# Minibinder design against a Hyphomicrobiales phosphoglycerate mutase

Target, phosphoglycerate mutase: MLIPPHPFFMIRHGETDWNREGRFQGQVDIDLNELGRSQAAGNGKALASLIDPSQWAFVCSPMSRTRETMELIRENIGLPREGYSVDDRLIEVTFGDWEKHTLADIEDTWPDQAKLRQENKWEYVPPNGESYRSAAERMRPVLESLKQPTVIVTHGGIIRGMRVFIEGTDPDDTAHGATPQDQLYFYDGDEGGWLDKDDGTEV

Starting binder: RALRWGSAEAVRALIALRAAIAGAERDGAERILELLRELARQWRRIREAVRPGSPEWERLFREFRRRLEEALRQ

Predicted starting complex, target first:
């Protein structure tokens, strides 16, 4: 078994203005916007109904948007904002030269490259960037080394990559799939999947 | 098909079950460990076969939770 049977949550950082504008962020350090802070707080409230936080580890990507998301989550589950760890392997896929551009900008400027990515998003490497596959491989040891139940705050590209390992789904389909900023991804020690937005209080 | 967990209550039950398994492993409590692992397998099979939130799902979840609570008392 590649992943130890510890339950964990993966949570995407809240919205930034570059998410709203459809811009590639990668490893550019863009702060949460107002909706993003609300999303982070809402995910914290949902999590509060599910766990005893004293029994869980908390780890996030080093970027400001993931750190603020983690701190808002912790505040909303009754913990000090500080007291989580940071793991550099959780940082987003770098999109290299594509960072800050919209997909429309890329399609207009580099239509052949945009097409290549659309056809194989998992393997495609933007100029001076990295593929989703490469980012997933650097994150894989983080999951394989978990020693306890853990709350993980990270990025859309990383969550997509981890879902490939957890769910055994087609990598390209998963790379094209949505990664909500206002929902929790839960792994129960065996399987993984998304939890409904209403904190799961209704079925 | 994307996996759905059904409810917050079901997620809490799975978290409790996993914690109990870990505890039984640490304590070497082989009898209870076997029981808890069987409960986990049975619930996984139900999740695969029955639509979350359906009346059948709700009935089966209540039975699962009852058995888990009974197992934890032992």
């Amino acid at each position: 078994m590649l992943i130890p049977p510890h339950p964990f949550f993966m949570i995407r950082h809240g919205e930034t203005d570059w998410n709203r504008e459809g811009r590639f962020q990668g490893q550019v350090d863009i702060d949460l916007n107002e909706l993003g802070r609300s999303q982070a707080a809402g995910n914290g409230k949902a999590l509060a109904s599910l766990i005893d936080p004293s029994q869980w580890a908390f780890v996030c990507s080093p970027m400001s948007r993931t750190r603020e998301t983690m701190e808002l989550i912790r505040e909303n589950i009754g913990l000090p904002r500080e007291g989580y760890s940071v793991d550099d392997r959780l940082i987003e896929v770098t999109f290299g030269d594509w960072e800050k551009h919209t997909l429309a900008d890329i399609e207009d400027t580099w239509p052949d490259q945009a097409k290549l990515r659309q056809e194989n998003k998992w393997e495609y490497v933007p100029p001076n960037g990295e593929s989703y596959r490469s980012a997933a491989e650097r994150m894989r040891p983080v999951l394989e080394s978990l020693k306890q139940p853990t709350v993980i705050v990270t990025h859309g590209g990383i969550i997509r990559g981890m879902r490939v390992f957890i769910e055994g789904t087609d990598p390209d389909d998963t790379a094209h799939g949505a990664t909500p900023q206002d929902q929790l991804y839960f792994y129960d020690g065996d399987e993984g999947g998304w939890l409904d937005k209403d904190d799961g209080t209704e079925v | 098909r994307a996996l759905r967990w059904g409810s917050a209550e079901a997620v809490r039950a799975l978290i409790a079950l996993r914690a109990a398994i870990a505890g039984a492993e640490r304590d070497g409590a082989e009898r209870i460990l076997e029981l808890l692992r069987e409960l986990a397998r049975q619930w996984r099979r139900i999740r695969e076969a029955v639509r979350p939130g359906s009346p059948e799902w709700e009935r089966l979840f209540r039975e699962f939770r009852r058995r888990l609570e009974e197992a934890l008392r032992q």

All structures and binding outcomes here are computed, not measured.

## Round 1: Trp5Tyr

It seems that Trp5Tyr, placed in the starting binder, our first reference, is inconsequential for predicted binding. On the binder's strand, Trp5 lies against the target's Phe186, Asp188, Glu191, Gly192, Gly193 and Leu195, and hydrogen bonds to the Gly193 backbone. Tyrosine covers only Phe186, Asp188 and Leu195 but hydrogen bonds to Asp188, which may offset its smaller footprint. Trp5 stays.

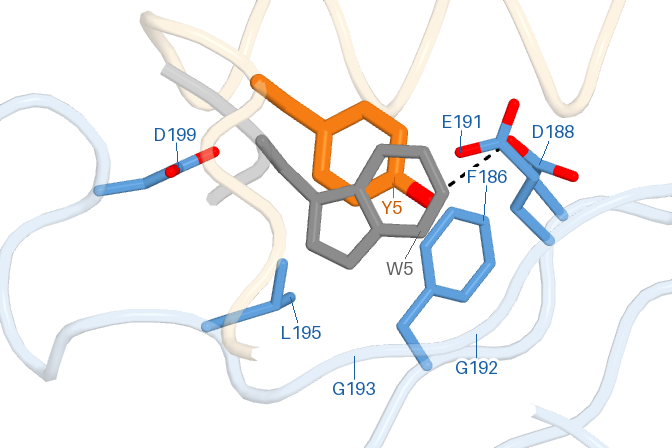
Trp5Tyr, with the old side chain in gray, the new one in orange, and target residues including Phe186, Asp188 and Leu195 in blue. Dashes in these pictures mark polar contacts in a single prediction; only those that persist from model to model count as bonds in the text.

## Round 2: Arg47Glu

When it comes to Arg47Glu, predicted binding gets much worse. From the binder's second helix, Arg47 forms salt bridges with the target's Asp188 and Glu191. Glutamate makes no lasting contact, and the pose shifts. Facing an acidic loop, the charge reversal probably turns attraction into repulsion. The reference keeps Arg47.

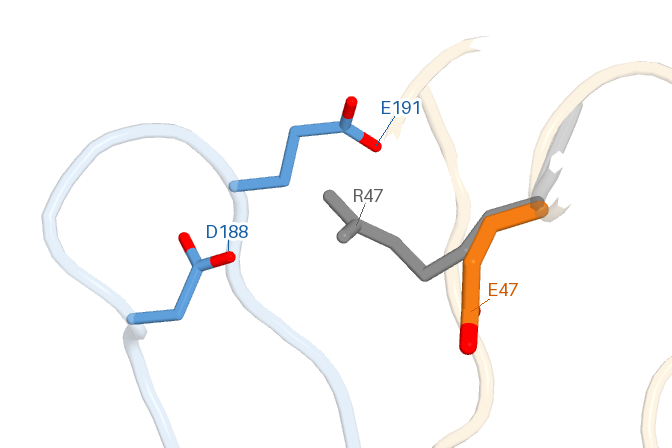
Arg47Glu with the target's Asp188 and Glu191.

## Round 3: Gly6Tyr

For Gly6Tyr, the direction of predicted binding is upward. Glycine at this strand position has no stable hold on the target. Tyrosine rests against the target's Phe186, Asp188, Gly192 and Gly193, hydrogen bonds to Asp188 and the Glu191 backbone, and pairs its own backbone with those of Trp194 and Asp196.

The binder resettles: its Trp5 leaves Phe186, Asp188 and Gly192, while its Val11 reaches Phe9, Leu14 reaches Phe186 and Trp43 hydrogen bonds to Asp188. The ring seems to take over Trp5's site in a way that lets the strands pair. This design becomes the reference.

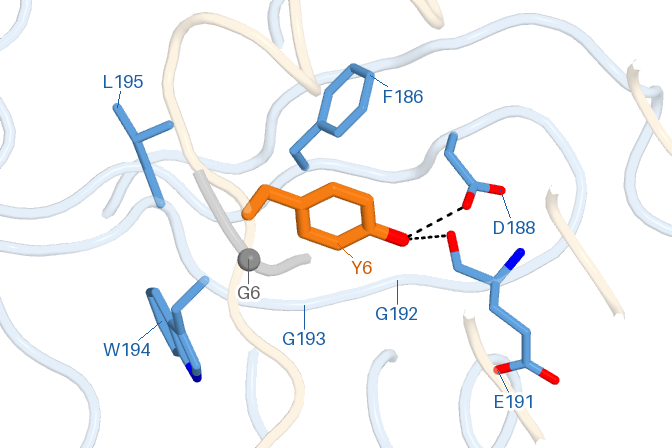
Gly6Tyr, the old binder laid onto the new pose, with the target's Phe186, Asp188, Glu191 and Trp194.

## Round 4: Tyr6Trp

The predicted consequence of Tyr6Trp is weakened binding. Tryptophan keeps the strand pairing, spreads onto the target's Leu195 and hydrogen bonds to the backbones of Phe186 and Gly193. However, Tyr6's hydrogen bonds to Asp188 and Glu191 disappear, as does the one from the binder's Trp43 to Asp188. These polar links may be worth more than extra surface. Tyr6 is retained.

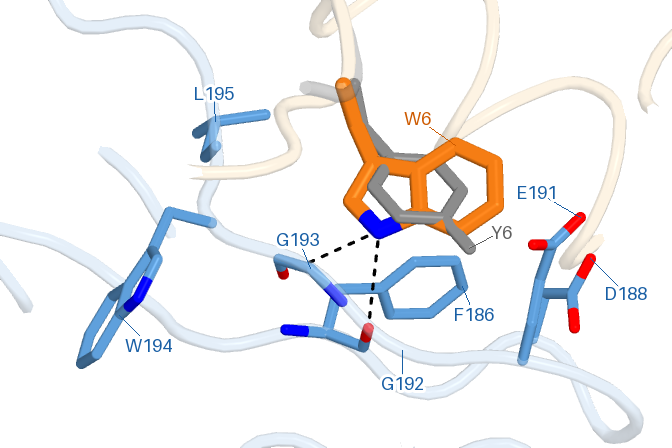
Tyr6Trp with the target's Phe186, Asp188, Gly193 and Leu195.

## Round 5: Arg44Pro

Arg44Pro appears to impair predicted binding severely. Arg44, in the binder's second helix, makes a salt bridge with the target's Asp190, whereas proline engages nothing. The binder's Trp43 and Arg47 also lose hold of Asp188. Proline lacks the backbone NH that a helix needs, so local distortion plausibly explains the wider damage. The edit is dropped.

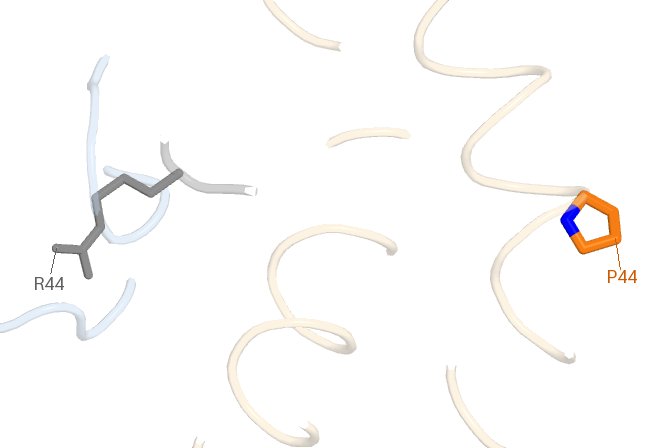
Arg44Pro, the old binder laid onto the new pose, with no target residue near enough to draw.

## Round 6: Ala8Val

Ala8Val seems to make no real difference to predicted binding. Early in the binder's first helix, alanine only grazes the target's Leu50 and Leu195, and valine does the same. The added bulk apparently finds nothing to fill, and Ala8 stays.

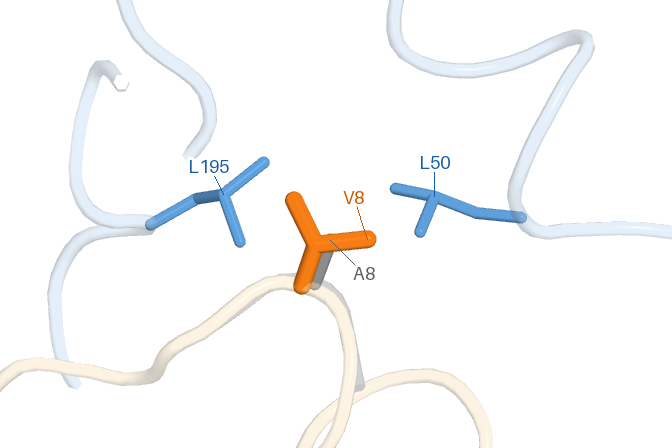
Ala8Val with the target's Leu50 and Leu195.

## Round 7: Glu34Arg

With Glu34Arg, predicted binding stays about where it was. Neither residue makes a persistent target contact from this part of the binder's second helix, so the charge reversal is probably too remote to matter. The reference is unchanged.

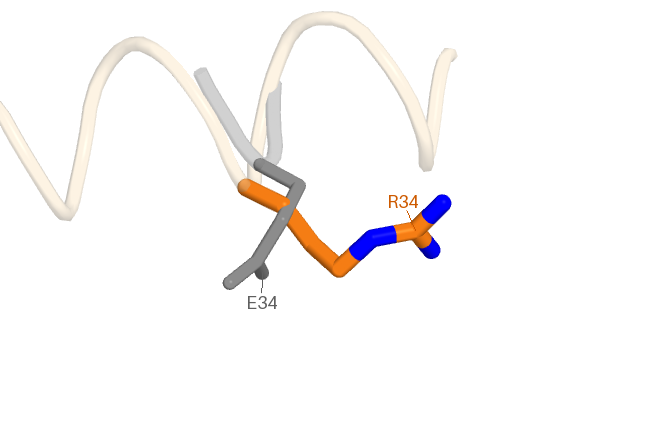
Glu34Arg, with no target residue close enough to be shown.

## Round 8: Pro52Tyr

Pro52Tyr moves predicted binding upward. Proline, in a binder loop, does not engage the target, but tyrosine leans on the target's Asp196 and hydrogen bonds to it. Elsewhere, the binder's Ile15 gains contact with Pro7 while its Val11 leaves Leu195. The long, hydroxyl-tipped side chain likely adds an anchor beside the paired strands. The new reference carries Tyr6 and Tyr52.

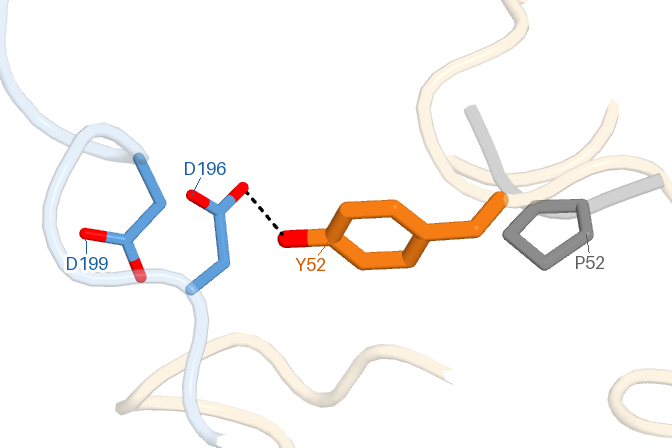
Pro52Tyr with the target's Asp196 and Asp199.

## Round 9: Tyr6Arg

The expected consequence of Tyr6Arg is greatly weakened binding. Arginine forms a salt bridge with the target's Asp196 but gives up tyrosine's site around Phe186 and Asp188, along with the backbone pairing at this position. The binder's Trp5 moves onto Asp188 and Gly193. Charge attraction seems a poor substitute for a well-seated ring, and Tyr6 stays.

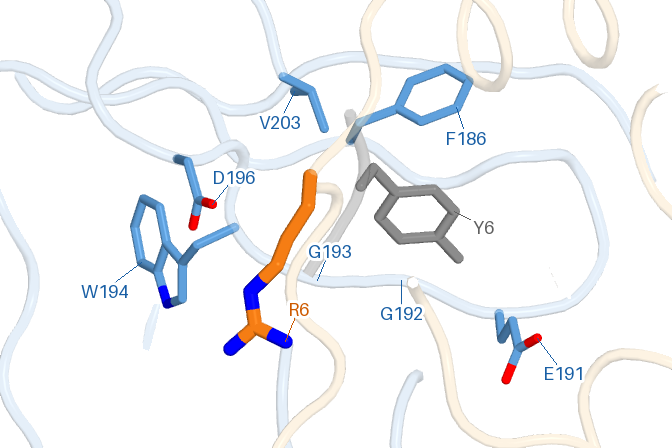
Tyr6Arg with the target's Phe186, Trp194 and Asp196.

## Round 10: Leu14Tyr

Leu14Tyr appears to do major harm to predicted binding. Leu14, in the binder's first helix, sits against the target's Phe186 and Asp188. Tyrosine keeps both contacts and adds a hydrogen bond to the Asp188 backbone, but the binder's Trp5 loses Trp194 and Leu195, and its Tyr6 loses Gly192. A rigid ring here may crowd the neighboring strand out of position. Leu14 is kept.

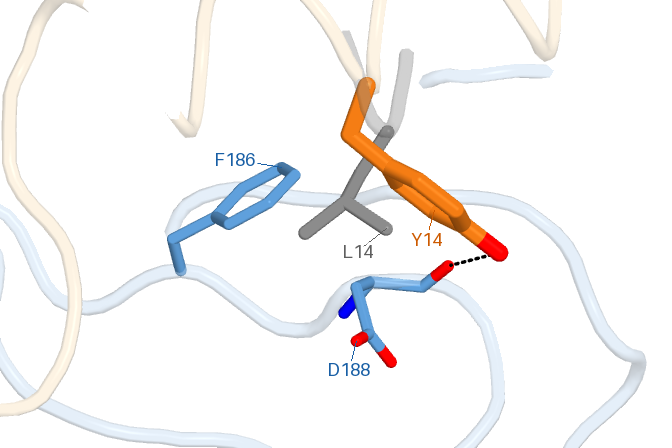
Leu14Tyr with the target's Phe186 and Asp188.

## Round 11: Arg4Glu

It seems that Arg4Glu is inconsequential for predicted binding. On the binder's strand, Arg4 makes a salt bridge with the target's Glu191 and a hydrogen bond to the Gly192 backbone. Glutamate loses both but still pairs with the Trp194 backbone, and the binder's Arg47 picks up the Gly192 bond. This position seems to contribute mainly through its backbone. Arg4 remains.

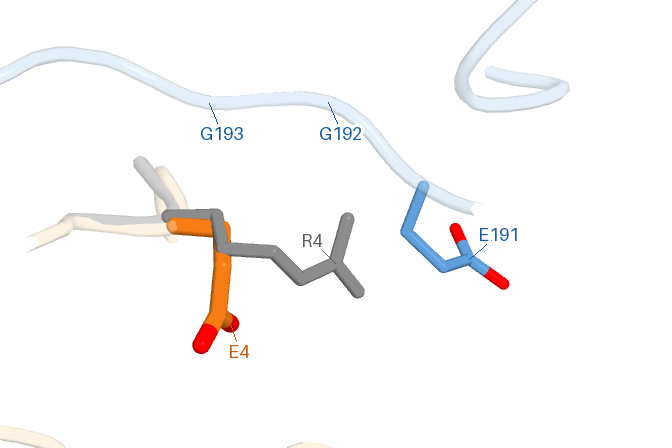
Arg4Glu with the target's Glu191, Gly192 and Gly193.

## Round 12: Arg18Asn

As for Arg18Asn, modelled binding holds roughly steady. From the binder's first helix, Arg18 touches the target's Pro7 and Gly189 and hydrogen bonds to the Asp188 backbone. Asparagine keeps all but the Gly189 contact, suggesting that neither length nor charge is needed. The binder's Arg44 also loses its salt bridge to Asp190 without evident cost. The edit is not adopted.

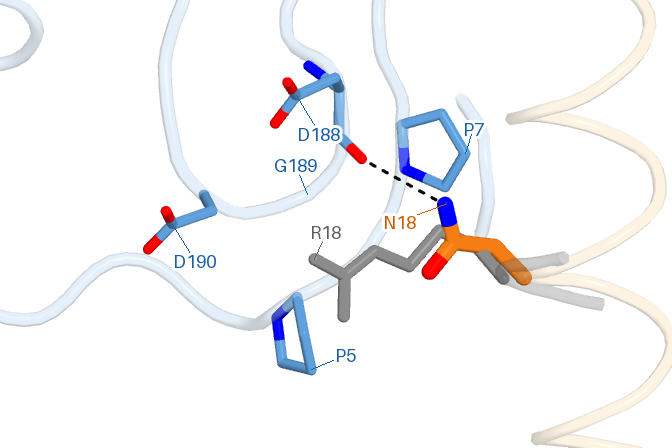
Arg18Asn with the target's Pro7, Asp188 and Gly189.

## Round 13: Tyr6Ala

For Tyr6Ala, the direction of predicted binding is sharply downward. Alanine merely brushes the target's Asp196, with none of tyrosine's packing, hydrogen bonds or backbone pairing. The binder's Arg4 also loses its pairing with Trp194. Alanine has the same backbone groups as tyrosine, so the ring is probably what holds the strand in place. The reference keeps Tyr6.

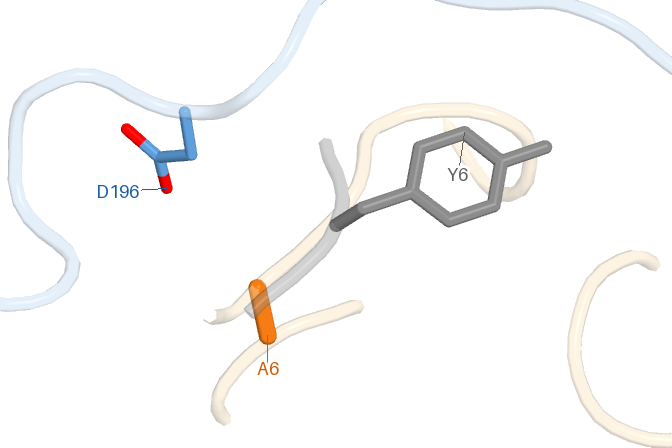
Tyr6Ala, the old binder laid onto the new pose, with the target's Asp196.

## Round 14: Arg18Ser

The computed consequence of Arg18Ser is essentially preserved binding. Serine touches only the target's Pro7, giving up arginine's Gly189 contact and its hydrogen bond to the Asp188 backbone. Even that bond therefore looks dispensable, as does the salt bridge from the binder's Arg44 to Asp190, which lapses again. Arg18 stays.

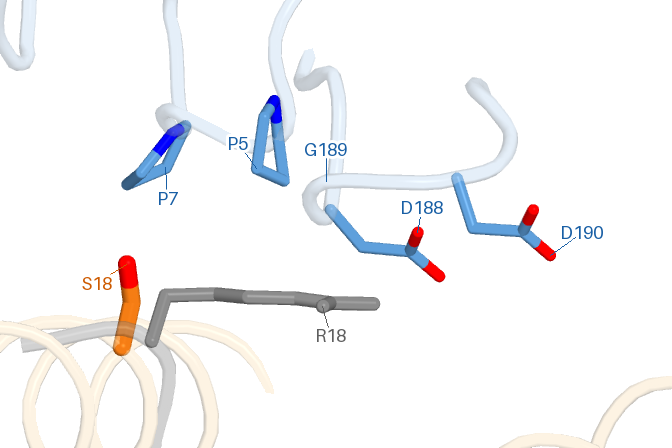
Arg18Ser with the target's Pro7, Asp188 and Gly189.

## Round 15: Leu14Met

Leu14Met appears to have no appreciable effect on predicted binding. Methionine meets the target's Phe186 and Asp188 as leucine does, and the binder's strand keeps its contacts. A flexible hydrophobic chain presumably adapts to a space that the tyrosine of round 10 could not. The reference keeps Leu14.

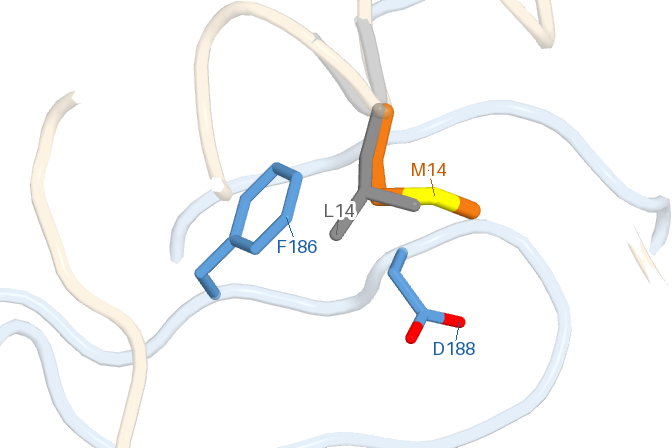
Leu14Met with the target's Phe186 and Asp188.

## Round 16: Tyr52His

It seems that Tyr52His is strongly unfavorable to predicted binding. Tyrosine's packing and hydrogen bond with the target's Asp196 vanish, and histidine, like the original proline, finds no stable partner. The binder's Trp5 also leaves Leu195, and its Ile15 leaves Pro7. Histidine is aromatic and can donate a hydrogen bond, but is probably too short to do so from this loop. Tyr52 stays.

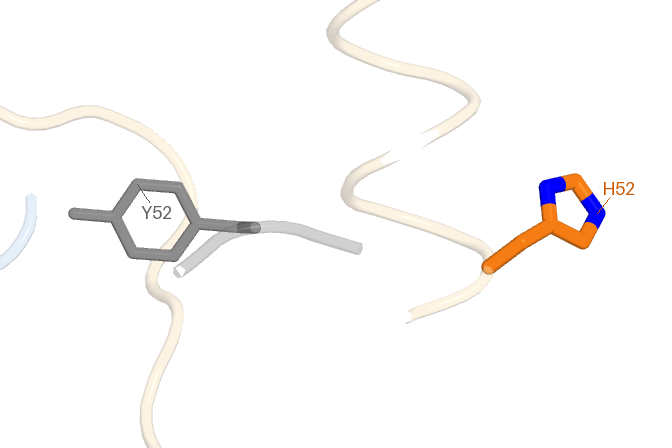
Tyr52His, the old binder laid onto the new pose, with no target residue in drawing range.

## Round 17: Tyr6Lys

When it comes to Tyr6Lys, predicted binding gets worse. Lysine abandons tyrosine's site around the target's Phe186 and Asp188 and only skims Asp196 and Asp199. Backbone pairing with Trp194 is lost at binder positions 4 and 6, again pointing to the ring as the strand's anchor. The contacts do not clearly explain why lysine costs less than arginine or alanine. The edit is discarded.

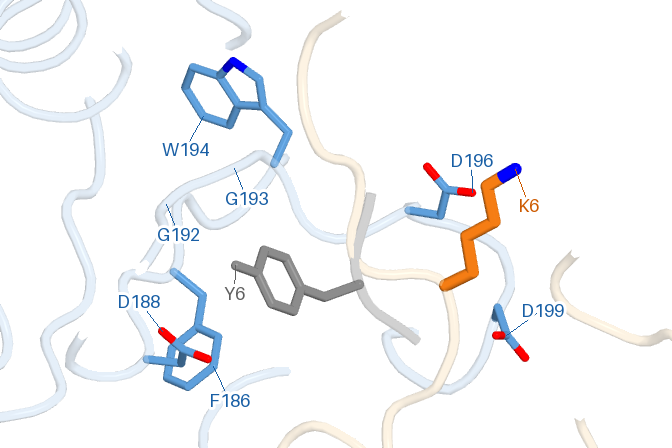
Tyr6Lys with the target's Phe186, Asp188, Asp196 and Asp199.

## Round 18: Arg18His

Arg18His moves predicted binding in no clear direction. Histidine keeps arginine's contact with the target's Pro7 and its hydrogen bond to the Asp188 backbone, loses Gly189 and adds a bond to the Pro5 backbone. As with asparagine and serine, the details here seem to count for little. Arg18 is retained.

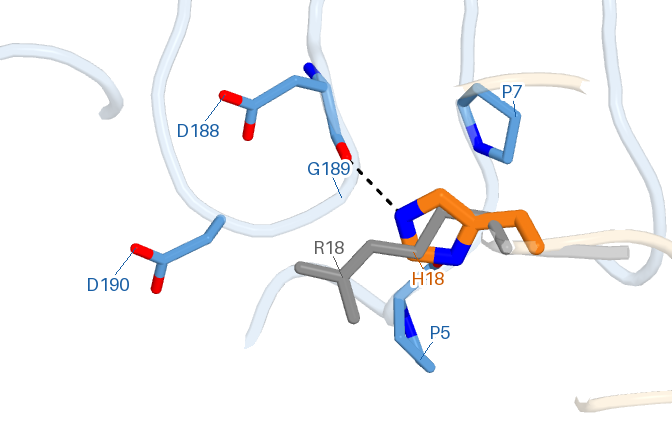
Arg18His with the target's Pro5, Pro7 and Asp188.

## The final design

The best design carries Gly6Tyr and Pro52Tyr. It is predicted to bind far better than the starting binder, and its interface is modelled with confidence.

Final binder: RALRWYSAEAVRALIALRAAIAGAERDGAERILELLRELARQWRRIREAVRYGSPEWERLFREFRRRLEEALRQ

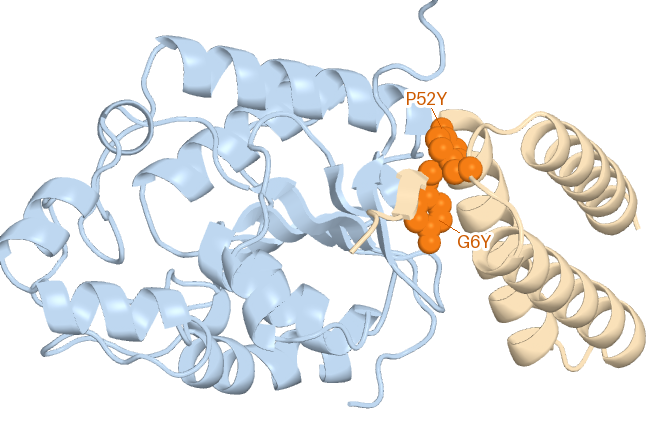
The final complex, with the target in pale blue, the binder in pale orange and side chains that differ from the start as orange spheres.

## What this target wants from a binder

The predictions favor a binder strand that pairs with the target's backbone at Trp194 and Asp196, anchored by tyrosine at binder position 6. Its ring lies against the target's Phe186, Gly192 and Gly193, and it hydrogen bonds to Asp188. Tryptophan, lysine, arginine, alanine and glycine all fare worse. A second tyrosine, at binder position 52, reaches the target's Asp196 where proline and histidine do not.

In the first helix, the predictions favor leucine or methionine at position 14, against the target's Phe186. The binder's Val11 and Ile15 extend this hydrophobic face over the target's Phe9, Leu50 and Trp56, though neither was varied. In the second helix, arginine at position 47 suits the target's acidic loop of Asp188, Asp190 and Glu191.

Binder positions 4, 8, 18 and 34 tolerate the edits tried, as does position 5 in the starting design. The models argue against a negative charge at 47, a bulky ring at 14, proline within the helix at 44, and any trade of the two anchoring tyrosines for the alternatives tried.